# Mutating a minibinder against an HTH marR-type domain-containing protein

The target was an HTH marR-type domain-containing protein from unclassified Candidatus Micrarchaeota.

Target sequence: MDNLRPLLKLKACRSILALKDVTQEWYISKLAGQSEATYVFTTCLVRKLQNLGLVECKPKGRAKIVKLTEKGMSLANSLEDMVKLTKLSANP

Starting binder: QSNIAERFDKAVQLIVSDSEEKEREAKELIKEIKKRVKKMGEKKLEKAFKRGEKIFNEIIAKKEKERNQ

Predicted complex (target, then binder):
Amino acid sequence: MDNLRPLLKLKACRSILALKDVTQEWYISKLAGQSEATYVFTTCLVRKLQNLGLVECKPKGRAKIVKLTEKGMSLANSLEDMVKLTKLSANP
Amino acid sequence: QSNIAERFDKAVQLIVSDSEEKEREAKELIKEIKKRVKKMGEKKLEKAFKRGEKIFNEIIAKKEKERNQ
């Protein structure tokens, strides 16, 4: 059985793939919960991803919402496709 | 093959680290992935990889340019 969590266990790609779900408002603490990381760690990771041009942050009320940039979404789609194309039989 | 995605995952984590040594390691990982993808000869996989490789190379180029200023 193929477990996608081990393949995506590093925090950067886990966060990028979580952010593909645009139906969610990804404030920092929500993203931290999804990636099983602390708020402080996730804040630092988001800053690094923003510096790389992969995410952007937008204010909404008192919260900051994290979203993928066009570049970030392209990378996320590439990674997801590679996972699917190398693990097609993994999730029956 | 499952380790292509794992290696790409690691390469992205390495470039996030903001270390020149880890950036070189990430570049080597991308080269290894490229060789494996070409050997497999699967067109859809090659297309997906090339899209990610393009993004990775843009990030590395930006980091190198900033270092040389």

Every structure and binding effect described here was computed, and none was measured.

## I15Y

The first mutant put tyrosine in place of Ile15, on the binder's first helix, where it only grazed the target's Leu52. Computed binding went down sharply. Tyr15 did rest against Leu52, but the binder's Val12 lost target Cys13, and its Gln13 lost both its contact with target Leu10 and a hydrogen bond to the Ala12 backbone. The large ring probably gained its contact by displacing its neighbours. The starting binder remained the working design.

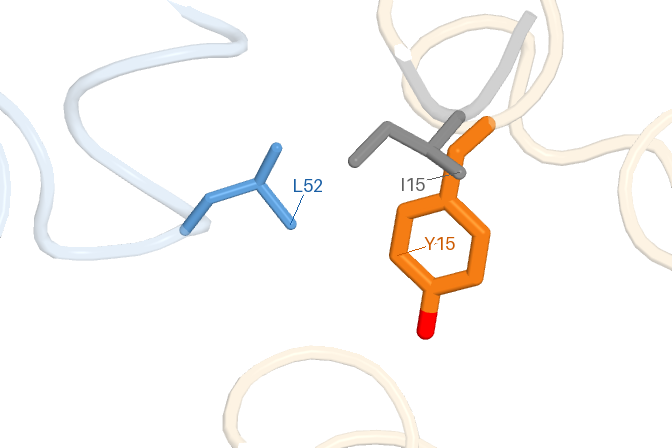
I15Y beside target Leu52, with the old side chain in gray, the new one in orange and the target in blue. Here and below, any dashes link polar atoms that lie close in one sampled model; the description keeps to bonds found in a majority of the models.

## A48Y

On the binder's third helix, Ala48 used its backbone to hydrogen-bond with target Ser78. Tyrosine here was predicted to be very harmful. It kept that bond and reached target Asp81, Met82 and Leu85, yet the binder's Ile4, Val16 and Lys44 each lost a contact. The ring may have wedged the two surfaces apart.

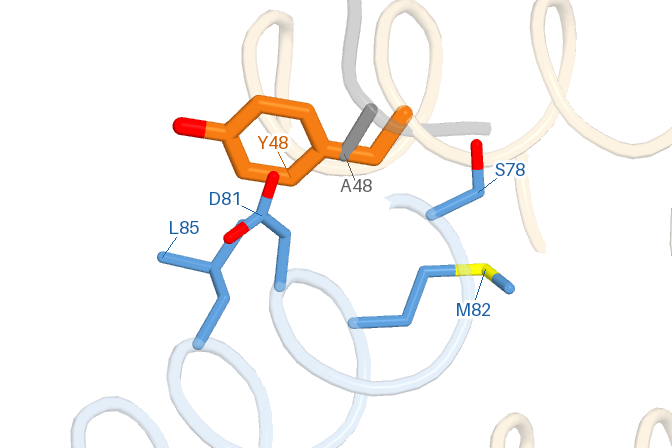
A48Y with target Ser78, Asp81, Met82 and Leu85.

## F49M

Next door, the binder's Phe49 lay against target Met82. When it became methionine, computed binding went down. Met49 still touched Met82, but binder Gln13 lost its hold on target Leu10 and Ala12. A flexible chain perhaps supported the binder's helices less well than a rigid ring.

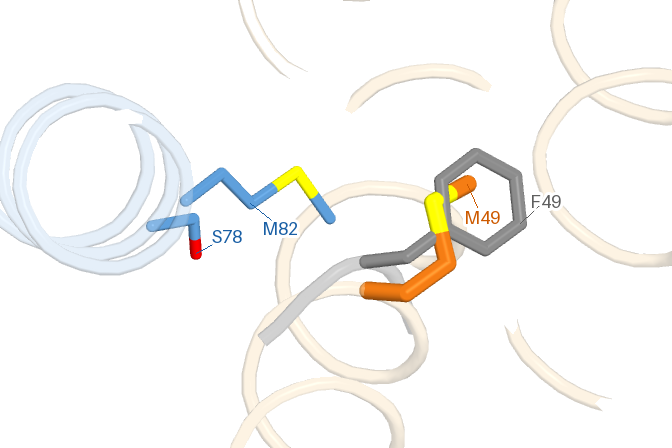
F49M near target Ser78 and Met82.

## F49L

Leucine offered a branched hydrophobic replacement for the same ring beside target Met82. The prediction was that it would be strongly harmful. The Met82 contact survived, but binder Gln13 suffered the same losses, and Val12 also parted from target Cys13. Taken together, the two mutants suggested that phenylalanine's size and shape mattered beyond its hydrophobicity.

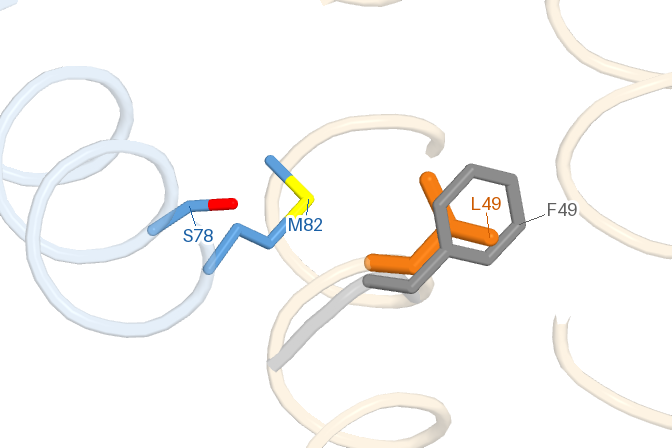
F49L near target Ser78 and Met82.

## Q13E/R51Q/E58S

Three polar binder residues changed together. Gln13 had touched target Leu10 and hydrogen-bonded to the backbone of Lys11 and Ala12, while Arg51 and Glu58, on the third helix, formed salt bridges with target Asp81 and Lys71, respectively. Computed binding went up, and this mutant became the working design.

Glu13 kept the Leu10 contact and the Ala12 bond. Gln51 lay against target Ser78, as arginine had, and hydrogen-bonded to both the side chain and backbone of Ser74. Ser58 hardly reached Lys71. The new bonds may have offset the loss of both salt bridges, though no single mutation could be credited.

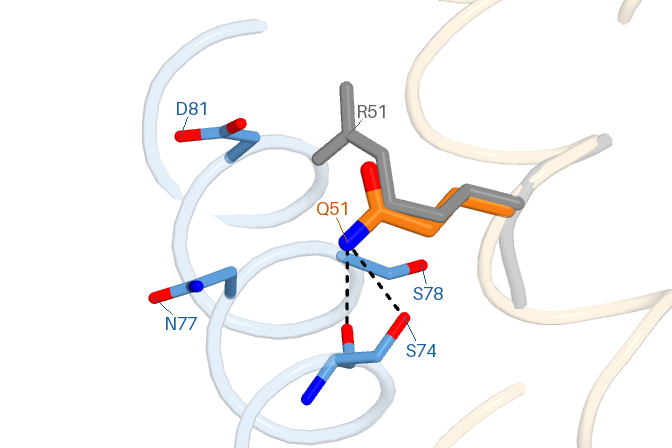
R51Q with target Ser74, Asn77, Ser78 and Asp81.

## V12I

The binder's Val12, which sat against target Cys13, grew by one carbon to isoleucine. This was predicted to be harmful. Ile12 still met Cys13, but binder Asp9 lost a hydrogen bond to the backbone of target Lys9, and binder Lys10 left target Leu10. There seemed to be little spare room here.

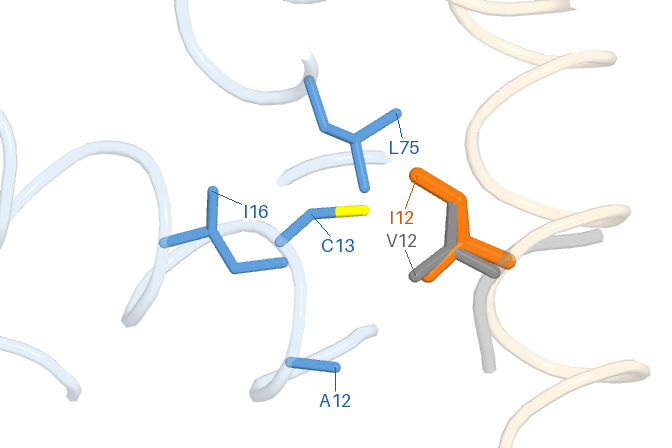
V12I among target Ala12, Cys13, Ile16 and Leu75.

## E13A

Alanine replaced the binder's Glu13, which touched target Leu10 and bonded to the Ala12 backbone. Computed binding fell. Ala13 made no such bond and only brushed Leu10, and the binder's Asp9 and Lys10 each lost a contact too. The position apparently benefited from a polar side chain long enough to reach the target backbone.

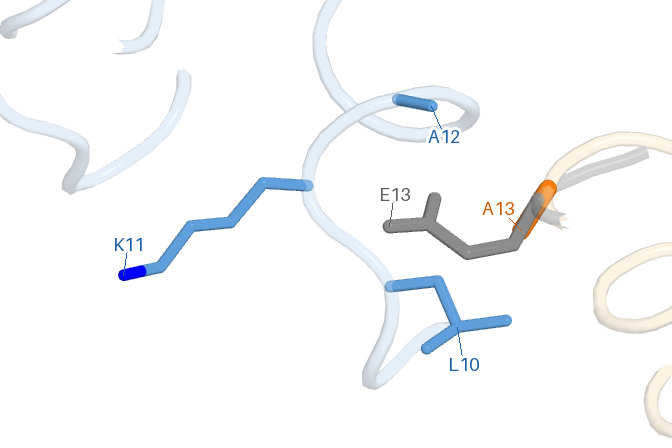
E13A beside target Leu10, Lys11 and Ala12.

## F8I

Phe8, on the binder's first helix, spanned target Leu75, Leu79 and Met82. Swapping it for isoleucine sent computed binding down. Of those three partners, Ile8 retained only Met82. The binder's Val12 and Phe56 picked up Leu79 and Leu75, respectively, but that seemed a poor substitute for one broad ring across the hydrophobic patch.

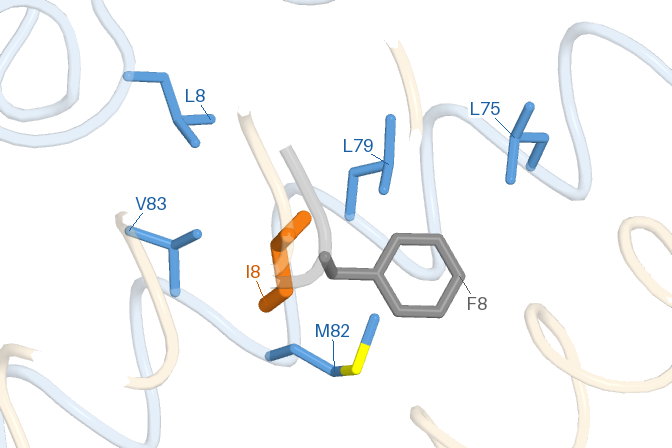
F8I with target Leu8, Leu75, Leu79, Met82 and Val83.

## F8I/V16Q/S58M

The same replacement of Phe8 was joined by glutamine at binder Val16, which touched target Lys48 and Leu52, and methionine at Ser58, which skimmed target Lys71. The combination was predicted to be very harmful. The binder could not be placed reliably, so its new contacts were unknown. F8I alone had cost less, suggesting that one or both of the other mutations added damage.

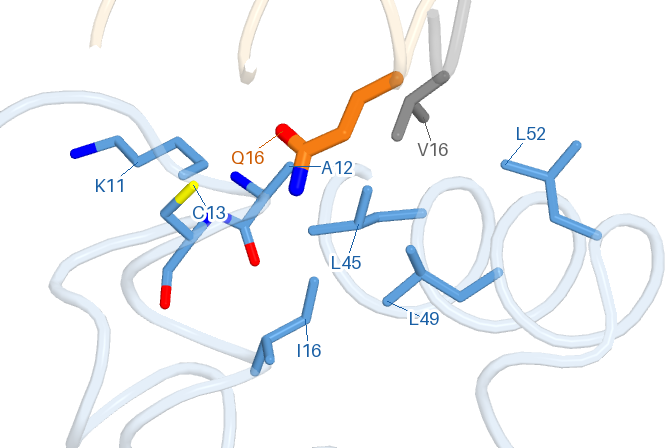
V16Q laid onto the earlier design's pose, near target Ala12, Leu45, Leu49 and Leu52.

## A5G/E13Q/K63A

This mutant altered the binder's Ala5, which lay against target Met82 and Val83; Glu13, which engaged target Leu10 and Ala12; and Lys63, which scarcely reached target Leu52. Computed binding dropped steeply, and no dependable arrangement of the complex emerged. Glycine may have loosened the first helix, but there were no contacts from which to assign blame.

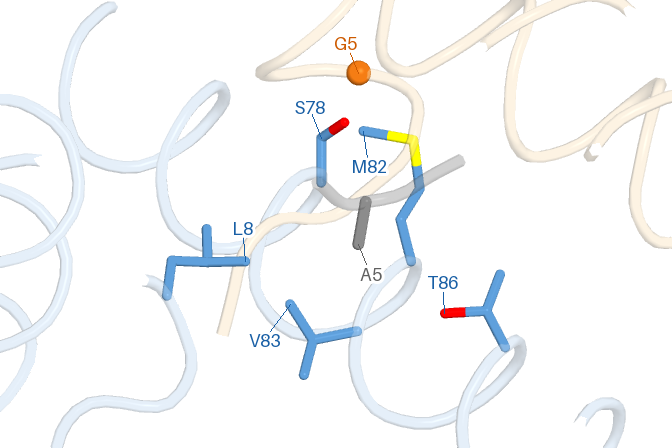
A5G superimposed on the earlier design's pose, near target Met82, Val83 and Thr86.

## V16D

Here the binder's Val16 changed alone, putting aspartate where valine had met target Lys48 and Leu52. The predicted effect was severely harmful, and the binder's position became uncertain. Although the nearby lysine might seem an attractive partner, burying a charge beside the target's leucines probably cost more than any pairing could repay.

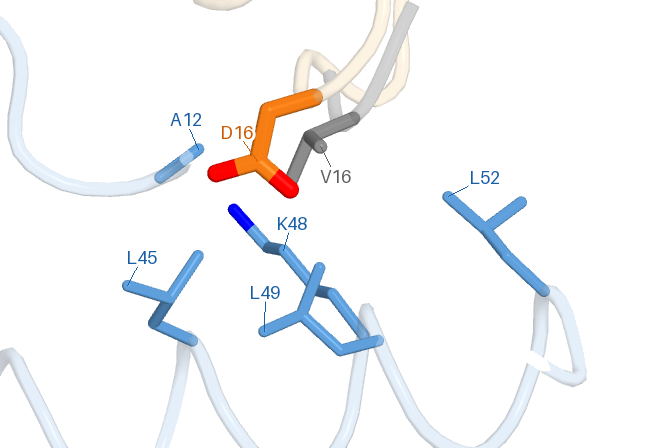
V16D laid onto the earlier design's pose, among target Ala12, Leu45, Lys48, Leu49 and Leu52.

## A5G/D9G/Q51R

Glycine replaced both binder Ala5, beside target Met82 and Val83, and Asp9, which touched target Leu8, Leu10 and Cys13 and bonded to the backbone of Lys9 and Leu10. Binder Gln51, the partner of target Ser74, reverted to arginine. The trio was predicted to be harmless but no real help, so the working design stood.

Both glycines made only glancing contacts. Arg51, however, hydrogen-bonded to target Ser78 and the Asn77 backbone and restored the Asp81 salt bridge. Gains on the third helix may have balanced losses on the first.

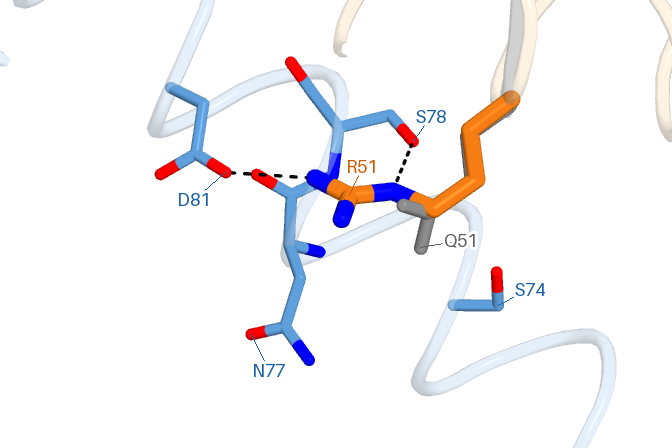
Q51R with target Ser74, Asn77, Ser78 and Asp81.

## D9W/L45W/K63M

Tryptophans replaced binder Asp9, at the target loop around Leu10, and binder Leu45, which nestled against target Met82, Leu85 and Thr86. Lys63, at the fringe of target Leu52, became methionine. Computed binding went far down, leaving no trustworthy model of the contacts. Two bulky rings plausibly overcrowded the interface, though neither was tested alone.

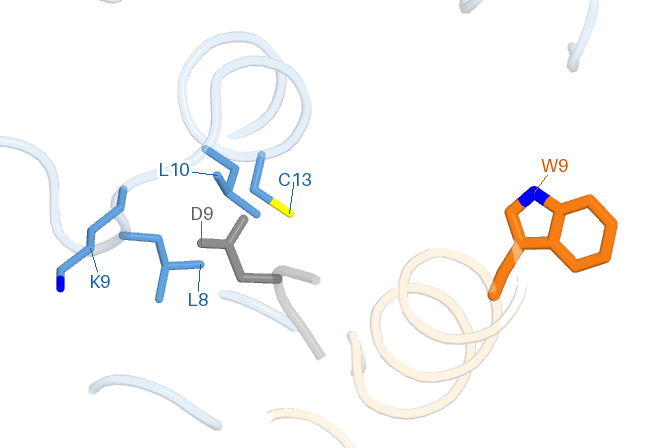
D9W superimposed on the earlier design's pose, beside target Leu8, Lys9, Leu10 and Cys13.

## V16I/F49M/K62R

Before these three mutations, the binder's Val16 touched target Lys48 and Leu52, its Phe49 touched target Met82, and its Lys62 bonded to the backbone of target Asn51. Together they were predicted to be highly harmful. All those contacts persisted, and Ile16 even added target Leu49 while Arg62 added Leu52. Elsewhere, binder Ala5 and Lys10 each lost a contact, and Glu13 lost its hydrogen bond. F49M had been unfavorable in the starting binder, but the contacts did not fully explain so large a drop.

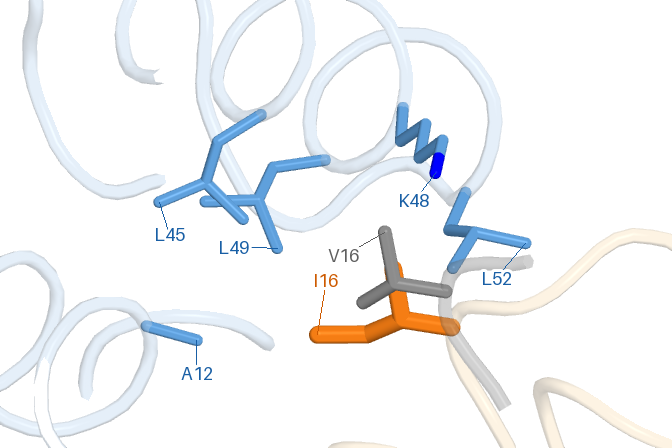
V16I among target Ala12, Leu45, Lys48, Leu49 and Leu52.

## I4S/D9M/V16T

All three mutations lay on the binder's first helix, where Ile4 grazed target Met82 and Thr86, Asp9 gripped the target loop, and Val16 met target Lys48 and Leu52. Computed binding stayed about level, and the mutant was not kept. Ser4 and Thr16 touched the target only lightly. Met9 gave up the backbone bonds and lay against target Leu7, Cys13 and Val83, so hydrophobic contact may have stood in for polar contact.

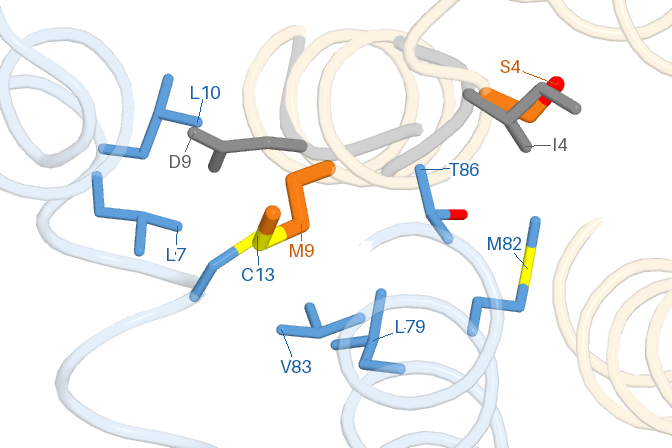
D9M and I4S with target Leu7, Cys13, Met82, Val83 and Thr86.

## A48S

Serine added just a hydroxyl to binder Ala48, whose backbone bonded to target Ser78. Computed binding declined. Ser48 made an extra hydrogen bond, to the Ser78 backbone, but binder Lys62 lost its bond to target Asn51. As with tyrosine, a side chain larger than alanine may have disturbed the helix's close fit.

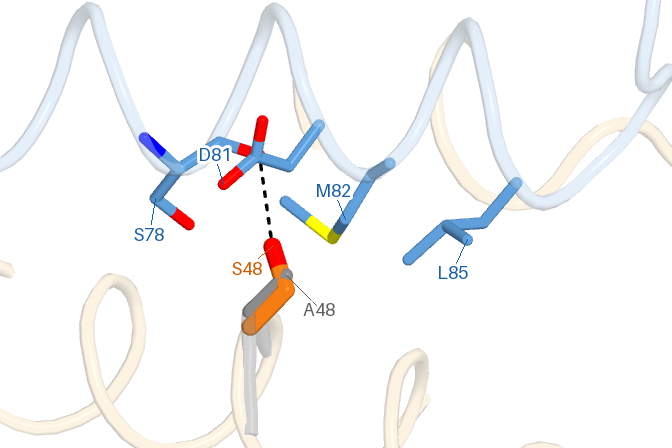
A48S with target Ser78, Asp81, Met82 and Leu85.

## S2P

Ser2, in the loop before the binder's first helix, had no lasting contact with the target. Proline there was predicted to be helpful, and it joined the working design. Pro2 made no persistent contact either, while binder Ala48 gained target Asp81 and Phe8 lost target Leu75. Those shifts offered no clear explanation; proline may have stiffened the approach to the helix.

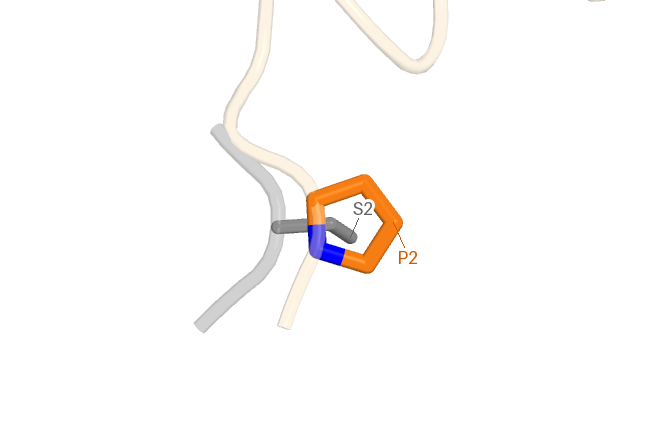
S2P, with no target residue close enough to be drawn.

## Q51F

Phenylalanine replaced the binder's Gln51, which hydrogen-bonded to target Ser74 and leaned on Ser78. Computed binding plunged, and the binder could no longer be positioned with confidence. Unlike glutamine or arginine, the ring could offer no comparable hydrogen bonds to this polar patch, which was the likely cause.

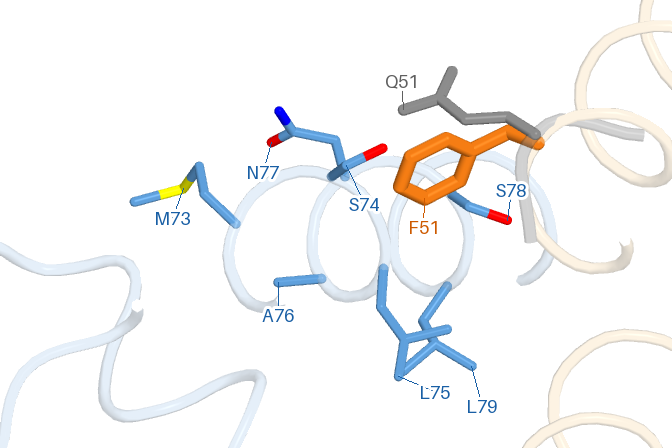
Q51F laid onto the earlier design's pose, near target Ser74, Asn77 and Ser78.

## The final design and what the target wanted

The best design overall carried S2P/Q13E/R51Q/E58S, with better predicted binding than the start and a confidently modelled interface.

Final binder: QPNIAERFDKAVELIVSDSEEKEREAKELIKEIKKRVKKMGEKKLEKAFKQGEKIFNSIIAKKEKERNQ

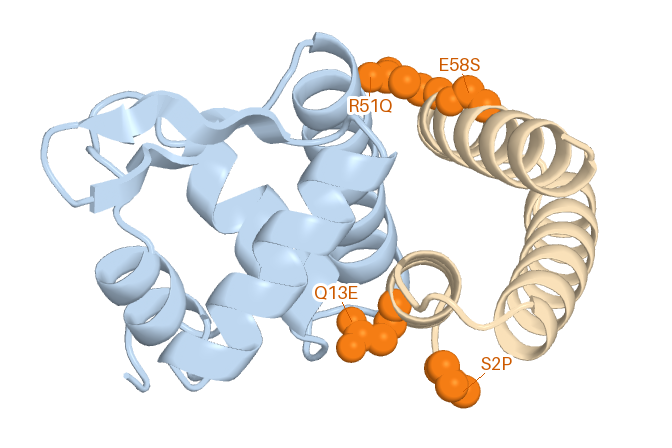
The final complex, with the target in pale blue, the binder in pale orange and the side chains that differ from the start as orange spheres.

The binder's first and third helices carried the interface. The predictions favored phenylalanine at binder positions 8 and 49, joining Ala5 and Leu45 around the target's Met82, and compact residues where the fit looked close: valine at 12 and 16, and alanine at 48. The binder's Ile55 and Ile59 extended the hydrophobic face but were never varied.

They also favored hydrogen-bonding side chains at binder positions 13 and 51: glutamate reaching the target's Ala12 backbone, and glutamine or arginine facing its polar stretch from Ser74 to Asp81. Proline was preferred at position 2. Binder Asp9 made many contacts, yet glycine and methionine were each tolerated there alongside other mutations.

The predictions argued against tyrosine at binder positions 15 and 48, even serine at 48, aspartate at 16, phenylalanine at 51, and removing the rings at 8 and 49. An extra local contact often came with lower computed binding when contacts elsewhere slipped, so the favored side chains appeared to be those that let both helices stay seated together.